Q: The target is a CdiI immunity protein domain-containing protein from Actinomycetes, and the binder is a 91-residue minibinder.

Target sequence: MRNRCWAGLGRPGRSALDQVRLFLATLVADASGLDEVRANVARLAEVDPETVERGARALDDLLAAPPADGTLAWLVAWDANTVLDDDTSDTVAAQWLRELAEVLREVLAHVPGLSNKNV

Starting design: RRRRRKFVDALLDLLEALRGSVTVEEIAEQLFAFASDFYETLHPRVSEEEFLDFFEDFVENLLRRKLGYSDEEIDRILRRFEELWREERRR

Co-folded model of the target and the binder:
């Protein structure tokens, strides 16, 4: 009860897909490309690195257990607002999502307490 | 000078507004105003449930880690935010 009503509305927890969709819609869709995503995520990580860590983890989980055919391509086109050369290919979408995950990890490597790899 | 306001810019502005807020009611109202305005820019791409789940998790971490609120205070703030949110949706 002291938690939130949304947690009790039949959602048992946040799926990797739901977390990725939110991350894309909030931090990626309004950016002009991965360079701007990197800059924006770096600014967020100075205040709240946990959100960036959750995004990276959700991406890894999603890619490790891919959803139904067409879902990744749809995710990139609609939730990320990103046009890929082959916008119906889950393989192309998955590669782009892996590149995004690398951007997040690079940003996290520069957060205090995580800098032992990229000083 | 910025060409358009990004979500990250809006979040950082929210943090500054919260630093100036004192009461549970003031904080909850700032959160509600932000969430109402920004959710409209995400809808229908992101469902209400998805947005609120993300937003409340983000806010809880922000209040605890950056502003130093206790779990009890955070619970009161989020409960008040949820009341405001529900009232708006009934209209």
């Amino acid at each position: 009860m002291r938690n939130r009503c949304w947690a009790g509305l039949g959602r048992p927890g946040r799926s990797a897909l739901d977390q990725v969709r939110l991350f894309l819609a909030t931090l990626v869709a309004d950016a002009s490309g991965l360079d701007e995503v990197r800059a924006n995520v770096a600014r967020l990580a100075e205040v709240d690195p946990e959100t960036v860590e959750r995004g990276a983890r959700a991406l890894d989980d999603l890619l490790a257990a891919p959803p139904a055919d067409g879902t990744l391509a749809w995710l990139v086109a609609w939730d990320a607002n990103t046009v890929l050369d082959d916008d119906t290919s889950d393989t192309v979408a998955a590669q782009w999502l892996r590149e995004l995950a690398e951007v997040l990890r690079e940003v996290l490597a520069h957060v205090p307490g995580l800098s032992n790899k990229n000083v | 000078r910025r060409r358009r306001r990004k979500f990250v810019d809006a979040l950082l502005d929210l943090l500054e507004a919260l630093r100036g807020s004192v009461t549970v009611e003031e904080i909850a109202e700032q959160l509600f105003a932000f969430a109402s305005d920004f959710y409209e820019t995400l809808h229908p791409r992101v469902s209400e449930e998805e947005f609120l789940d993300f937003f409340e998790d983000f806010v809880e971490n922000l209040l605890r880690r950056k502003l130093g609120y206790s779990d009890e205070e955070i619970d009161r703030i989020l409960r008040r935010f949820e009341e405001l949110w529900r009232e708006e949706r009934r209209r």

How does this design sit on the target?

A: The structures are computed rather than measured, so every effect on binding is a prediction. At the start of the binder's first helix, K6 and D9 form salt bridges with target E36 and R43, while F7, V8, L12 and L15 cover a largely nonpolar strip that includes target T26, L27, L44 and V47. The second helix meets target A25, W78 and D79. The third lays F54 against target L22 and T51 and pairs acidic side chains with target R14 and R21. This design is the reference until another outranks it.

Q: Trial 1 makes L15M and K66M in the binder, where both old residues rest against target V47. What happens?

A: The pair is predicted to be neutral, so the reference stays. Both methionines still meet V47, which suggests that a nonpolar stretch of side chain is enough there.

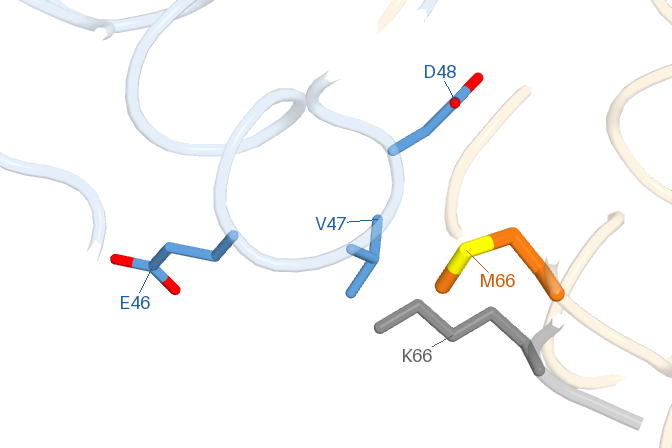
Binder edit K66M is shown near target E46, V47 and D48, with the old side chain gray, the new one orange and target residues blue. Here and below, any dashes link polar atoms that lie close in one sampled model; a bond that most other predictions lack is treated as absent in the text.

Q: Trial 2 makes V8I and L12I in the first helix. V8 touches target N40 and L44, and L12 touches target V47. How does it rank?

A: It ranks worse, and the binder cannot be placed reliably. Isoleucine is larger than valine and branches earlier than leucine, so either edit might disturb the fit.

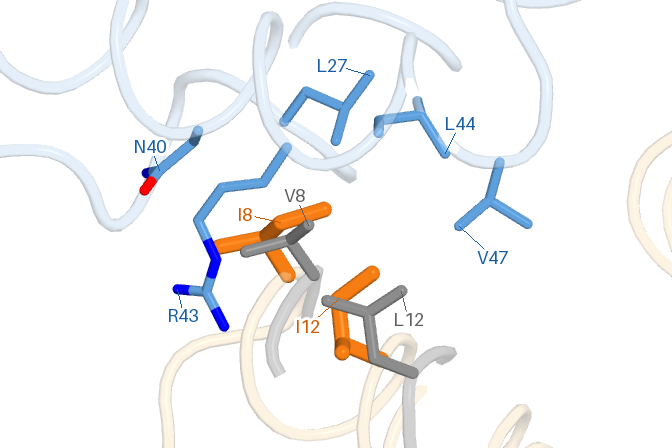
Binder edits V8I and L12I are shown with target N40, L44 and V47.

Q: Trial 3 pairs E49F with K66V in the third helix. E49 has no consistent partner, and K66 lies against target V47. What is the effect?

A: The ranking is about level, and neither edit is kept. The pose shifts, F49 reaches target W6 and P12, and V66 retains target V47. Losses elsewhere, including the hydrogen bond to target D30, may offset the gains.

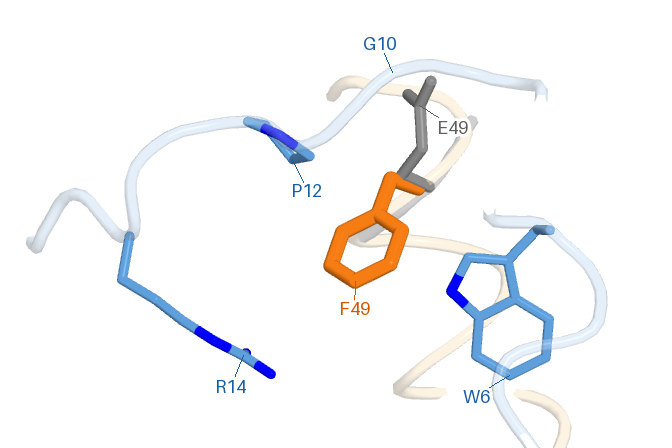
Binder edit E49F is shown near target W6 and P12, with the old binder overlaid on the new pose.

Q: Trial 4 makes V46L and N61D. V46, in a loop, contacts target L22, while N61, in the third helix, grazes target D48, E50 and R54. What follows?

A: This ranks better and becomes the reference. In a shifted pose, D61 forms a salt bridge with target R54, and L46 only brushes target R21 and D79. The new charge pair is a plausible cause, though the edits are not tested separately.

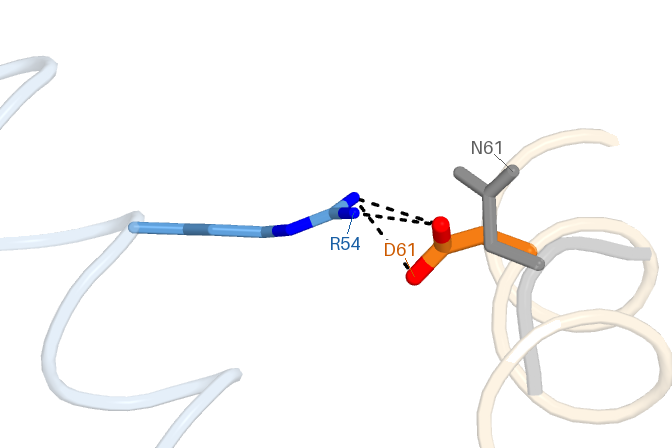
Binder edit N61D is shown beside target R54, with the old binder overlaid on the new pose.

Q: Trial 5 brings K6R and V8M. K6 pairs with target E36 and hydrogen-bonds to the backbone of target D30, and V8 sits against target N40 and L44. How do they fare?

A: They are predicted to be strongly deleterious, leaving no dependable pose. Methionine may be too long for the valine's space, but the arginine could also contribute.

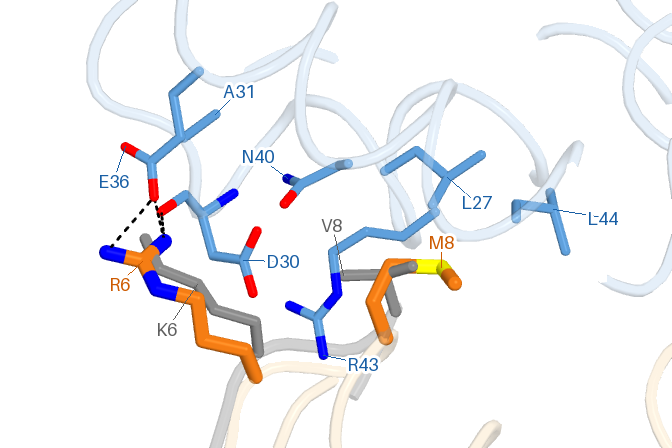
Binder edits V8M and K6R are shown with target D30, E36, N40 and L44.

Q: Trial 6 combines F7Y, D9Y and L46K. F7 covers target T26 and L27, D9 pairs with target R43, and L46 skims target R21 and D79. What is predicted?

A: The variant ranks far lower, and its placement is uncertain. Burying a hydroxyl at position 7, removing the acid at 9 or bringing lysine near target R21 could each be costly.

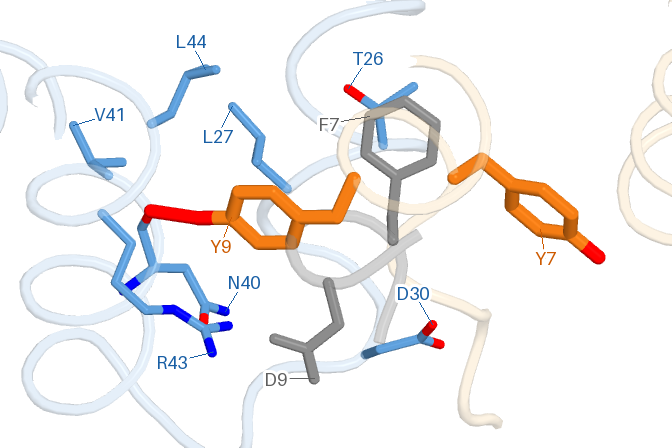
Binder edits F7Y and D9Y are shown with target T26, L27 and R43.

Q: Trial 7 makes V8W, E50D and D57Y. V8 meets target N40 and L44, binder E50 pairs with target R21, and D57 pairs with target R11 and R14. Where does it land?

A: It ranks far worse, with no trustworthy pose. Tryptophan probably crowds position 8, and tyrosine cannot supply the charge of D57, but the blame cannot be divided.

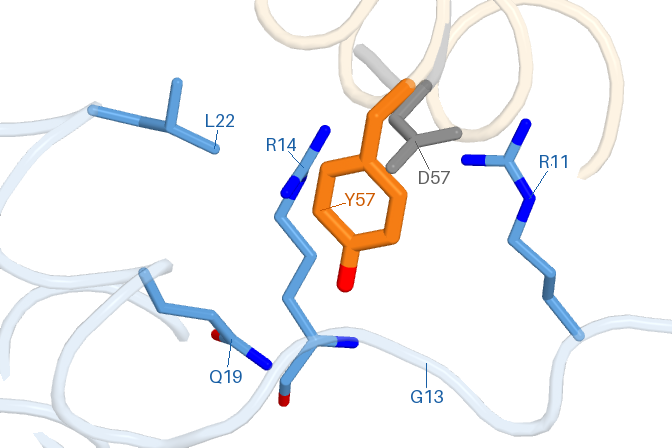
Binder edit D57Y is shown near target R11 and R14, with the variant overlaid on the earlier pose.

Q: Trial 8 makes L11M and E50A. L11, in the first helix, touches target L44, and binder E50 has its salt bridge to target R21. What comes of that?

A: The pair is predicted to be beneficial, and both edits join the reference. The pose shifts, M11 spans target L44 and V47, and A50 rests on target D18. Wider nonpolar contact may help, as may removing an acid near D18, even at the price of a salt bridge.

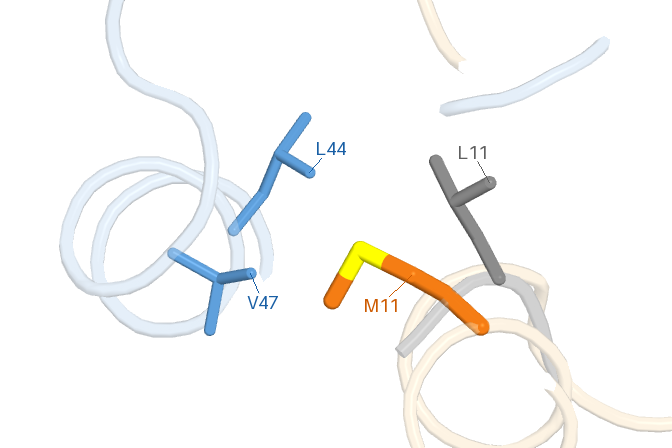
Binder edit L11M is shown with target L44 and V47.

Q: Trial 9 has F7Y, E60D and I74M. F7 lies on target T26 and L27, E60 pairs with target R4, and I74, in the fourth helix, has no regular target contact. How does it do?

A: It ranks far lower, and no reliable arrangement emerges. F7Y is shared with trial 6, which casts suspicion on the hydroxyl, although the shorter acid at 60 might also miss its partner.

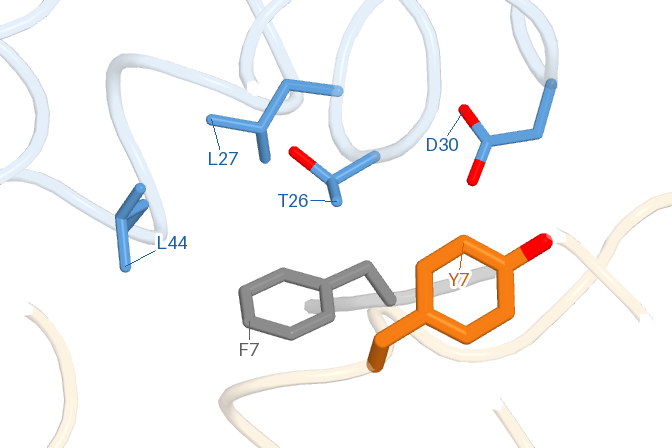
Binder edit F7Y is shown near target T26, L27 and D30, with the variant overlaid on the earlier pose.

Q: Trial 10 makes R4L and E82F. Binder R4 grazes target A25, T26 and D30, and E82 touches target W6. Does the ranking move?

A: The edits are predicted to be neutral and are not carried forward. F82 contacts target C5 and W6, while L4 has no steady partner. Gains around C5 may be cancelled by binder F7 losing target L27 and D30.

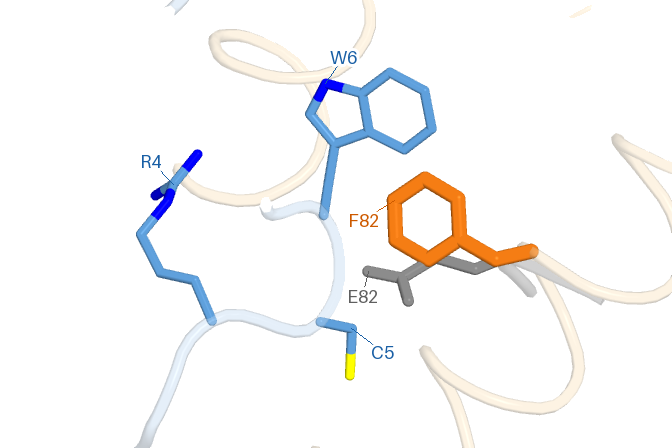
Binder edit E82F is shown with target R4, C5 and W6.

Q: Trial 11 makes D61E and K66M. D61 pairs with target R54 while close to the target acids D48 and E50, and K66 meets target V47. What is the outcome?

A: The variant ranks far worse and cannot be positioned with confidence. K66M is tolerated in trial 1, on an earlier reference, so D61E is the likelier cause. A longer acid may fit poorly among those charges.

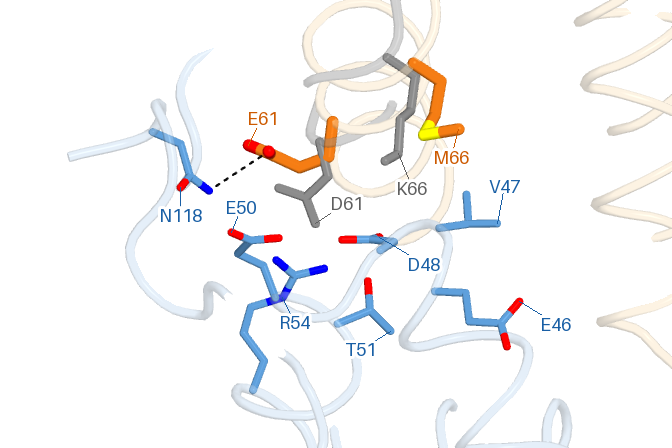
Binder edits D61E and K66M are shown with target V47, D48, E50 and R54.

Q: Trial 12 makes D61N and R65N. D61 has those same neighbors, and R65 touches target P49 and pairs with target E50. How does this compare?

A: It is predicted to be strongly deleterious. N61 hydrogen-bonds to target D48 and E50, and N65 makes no lasting contact. The hydrogen bonds apparently do not replace the lost salt bridges.

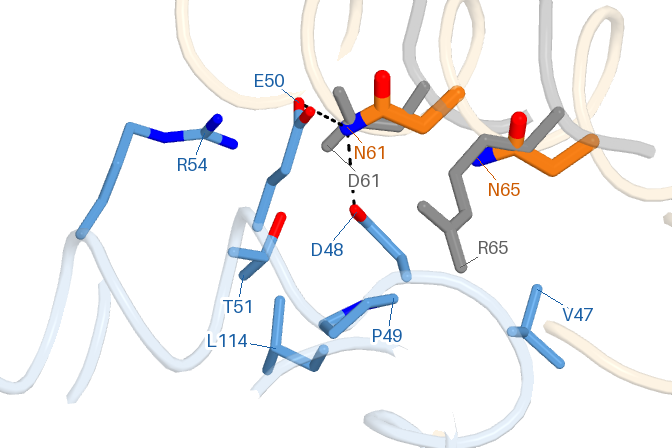
Binder edits D61N and R65N are shown with target D48, P49, E50 and R54.

Q: Trial 13 combines V8T, R45H and L46R. V8 contacts target N40, R43 and L44, R45 brushes target R21 and W74, and L46 now rests on target R21 and L22. What happens?

A: The design ranks far lower. In a shifted pose, T8 loses target L44 and H45 meets target W78. R46 pairs with target D79 but also lies close to target R21. Charge repulsion and lost nonpolar contact may outweigh the new salt bridge.

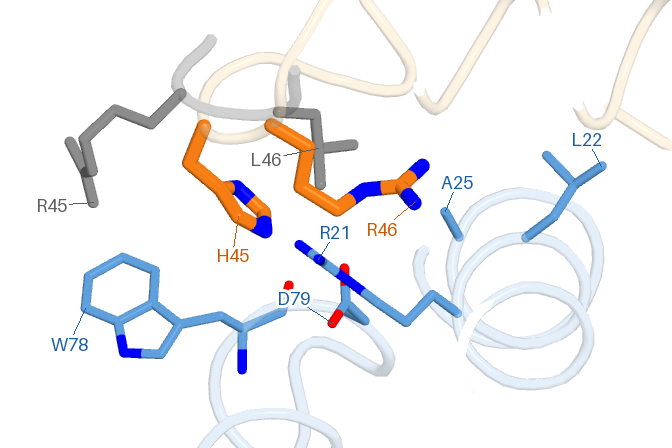
Binder edits L46R and R45H are shown near target R21, W78 and D79, with the old binder overlaid on the new pose.

Q: Trial 14 makes D53W and K66L, where the old residues touch target W6 and V47, respectively. What is the result?

A: It ranks worse. W53 lies against target R14, L66 hardly reaches target V47, and binder M11 loses V47. An acid may suit the arginine-rich surroundings of position 53 better than a bulky ring does.

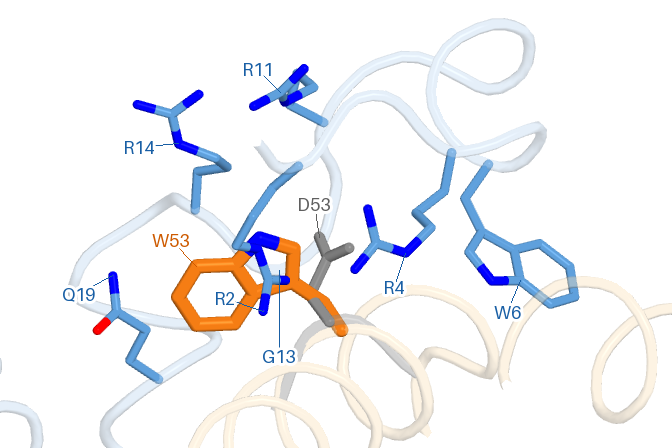
Binder edit D53W is shown with target W6, R11 and R14.

Q: Trial 15 brings K6L, E49P and R86V. K6 engages target D30 and E36, while E49 grazes target W6 and R86 rests on it. How does it rank?

A: It ranks about the same, so the reference holds. The new contacts are all faint: L6 with target D30, N40 and R43, P49 with target L9 and R11, and V86 with target C5. The lysine's salt bridge thus appears dispensable in this combination.

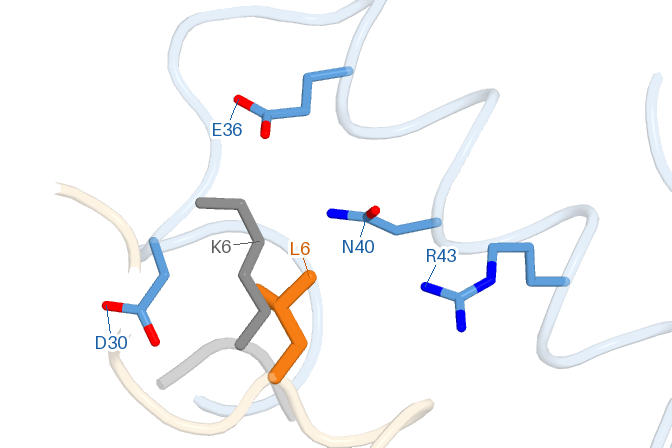
Binder edit K6L is shown with target D30, E36, N40 and R43.

Q: Trial 16 makes K6T, K66L and I74V. K6 again engages target D30 and E36, K66 meets target V47, and I74 has no stable target partner. What is predicted?

A: The set is predicted to be deleterious. T6 touches target L27, L66 keeps target V47, and V74 stays unengaged. Binder F7 and V8 form backbone hydrogen bonds with target T26 while losing target L27, D30 and N40 between them. That rearrangement may be the cost, though K66L also appears in trial 14.

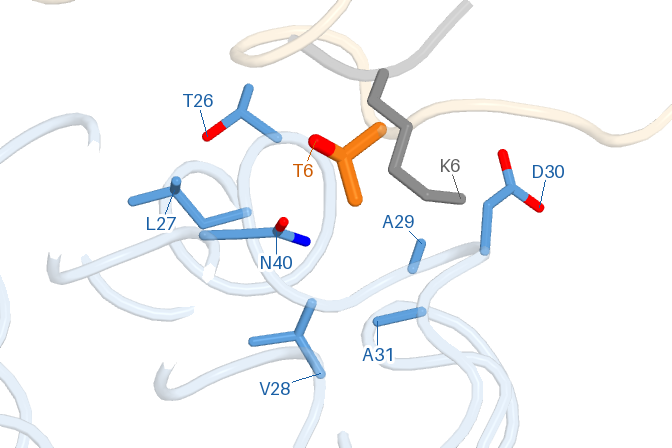
Binder edit K6T is shown with target T26, L27, D30 and N40.

Q: Trial 17 makes R1F, R4Y and R79K. Binder R1 hydrogen-bonds to the backbone of target W78, binder R4 skims target A25, T26 and D30, and R79 has no persistent contact. How does it fare?

A: It ranks far worse, and the pose is too uncertain for contacts to explain why. Losing the R1 hydrogen bond is one possibility.

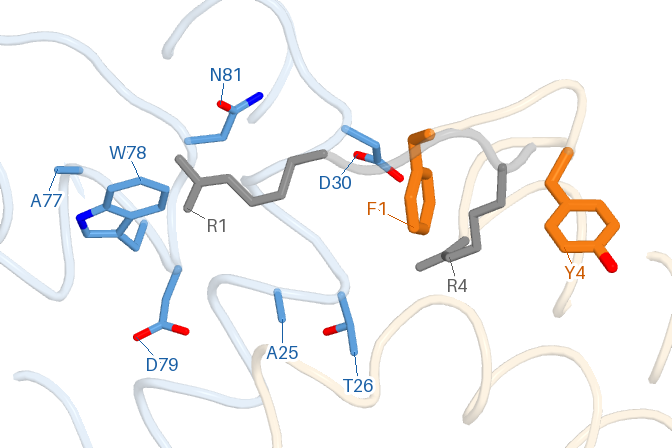
Binder edits R1F and R4Y are shown near target T26, D30 and W78, with the variant overlaid on the earlier pose.

Q: Trial 18 combines F7I, E49D and R79D. F7 covers target T26 and L27, and its backbone hydrogen-bonds to target D30. E49 brushes target W6, and R79 has no steady partner. What follows?

A: This ranks far higher and becomes the reference. I7 keeps target T26 and the hydrogen bond, binder V8 takes over target L27, and L12 adds target R43 and L44. D49 only grazes target W6 and G13, and binder D79 has no consistent contact. The smaller residue at 7 may let the first helix settle better, and R79D might help at a distance by complementing the target's arginines. No single edit can be credited.

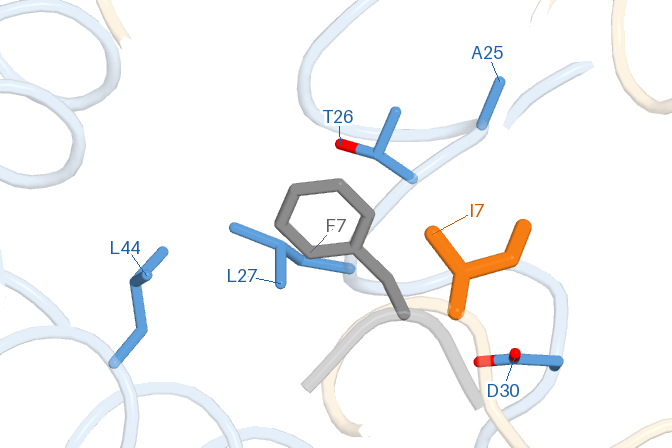
Binder edit F7I is shown with target T26, L27, D30 and L44.

Q: Trial 19 makes A10I and L62V. A10 has no regular target contact, and L62 lightly touches target V47. What is the effect?

A: The pair ranks lower and is not kept. I10 remains unengaged, V62 still skims target V47, and binder F58 gains target L44. These contacts do not explain the drop. Both new residues are beta-branched, which may make their helices less stable.

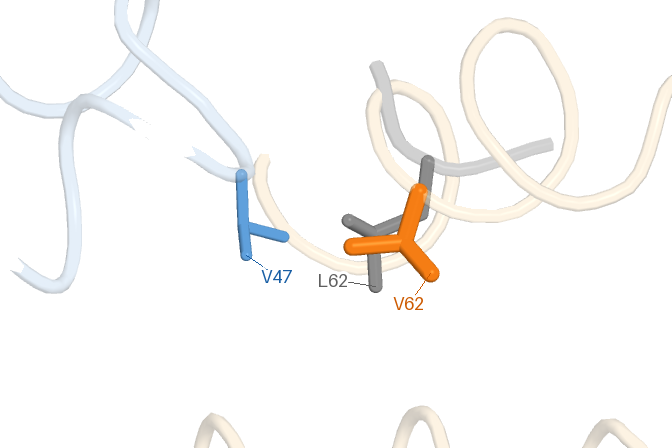
Binder edit L62V is shown beside target V47.

Q: Which design is best overall?

A: The best is the reference from trial 18, carrying F7I, L11M, V46L, E49D, E50A, N61D and R79D. It ranks far better than the start, and its interface is predicted with confidence.

Final design: RRRRRKIVDAMLDLLEALRGSVTVEEIAEQLFAFASDFYETLHPRLSEDAFLDFFEDFVEDLLRRKLGYSDEEIDRILDRFEELWREERRR

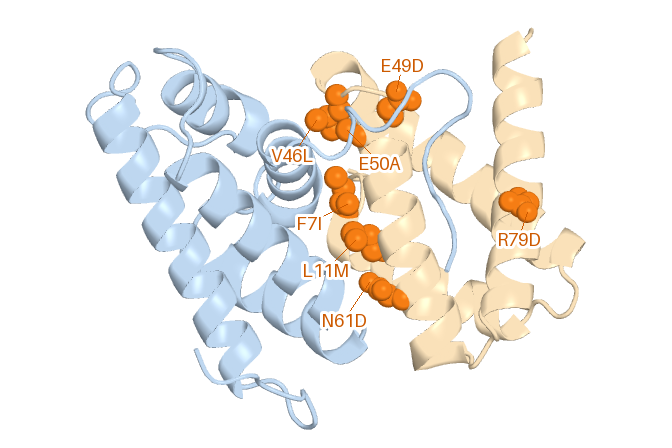
The whole final complex is shown with the target pale blue, the binder pale orange and side chains that differ from the start as orange spheres.

Q: What does this target want from a binder?

A: The predictions favor a nonpolar core flanked by matched charges, though preferences at single positions are inferred from grouped edits. In the binder's first helix, aliphatic I7, V8, M11, L12 and L15 cover target T26, L27, L44 and V47. Binder F38, L42, L46 and F54 extend that surface over target L22, A25 and T26, and a small, uncharged A50 sits by target D18.

Around the core, they favor acids at binder positions 53, 56, 57, 60 and 61, facing target R2, R4, R11, R14 and R54, with aspartate preferred at 61. Binder D9 pairs with target R43, and binder R65 with target E50. Position 49 looks tolerant, and positions 6 and 66 accept some replacements.

The predictions disfavor combinations that replace V8, put tyrosine at 7, place a positive charge at 46, swap the acids at 53 or 57 for aromatic rings, or lengthen or neutralize D61. Designs that add phenylalanine against target W6 show no predicted gain, so a new contact is best judged together with what the rest of the interface gives up.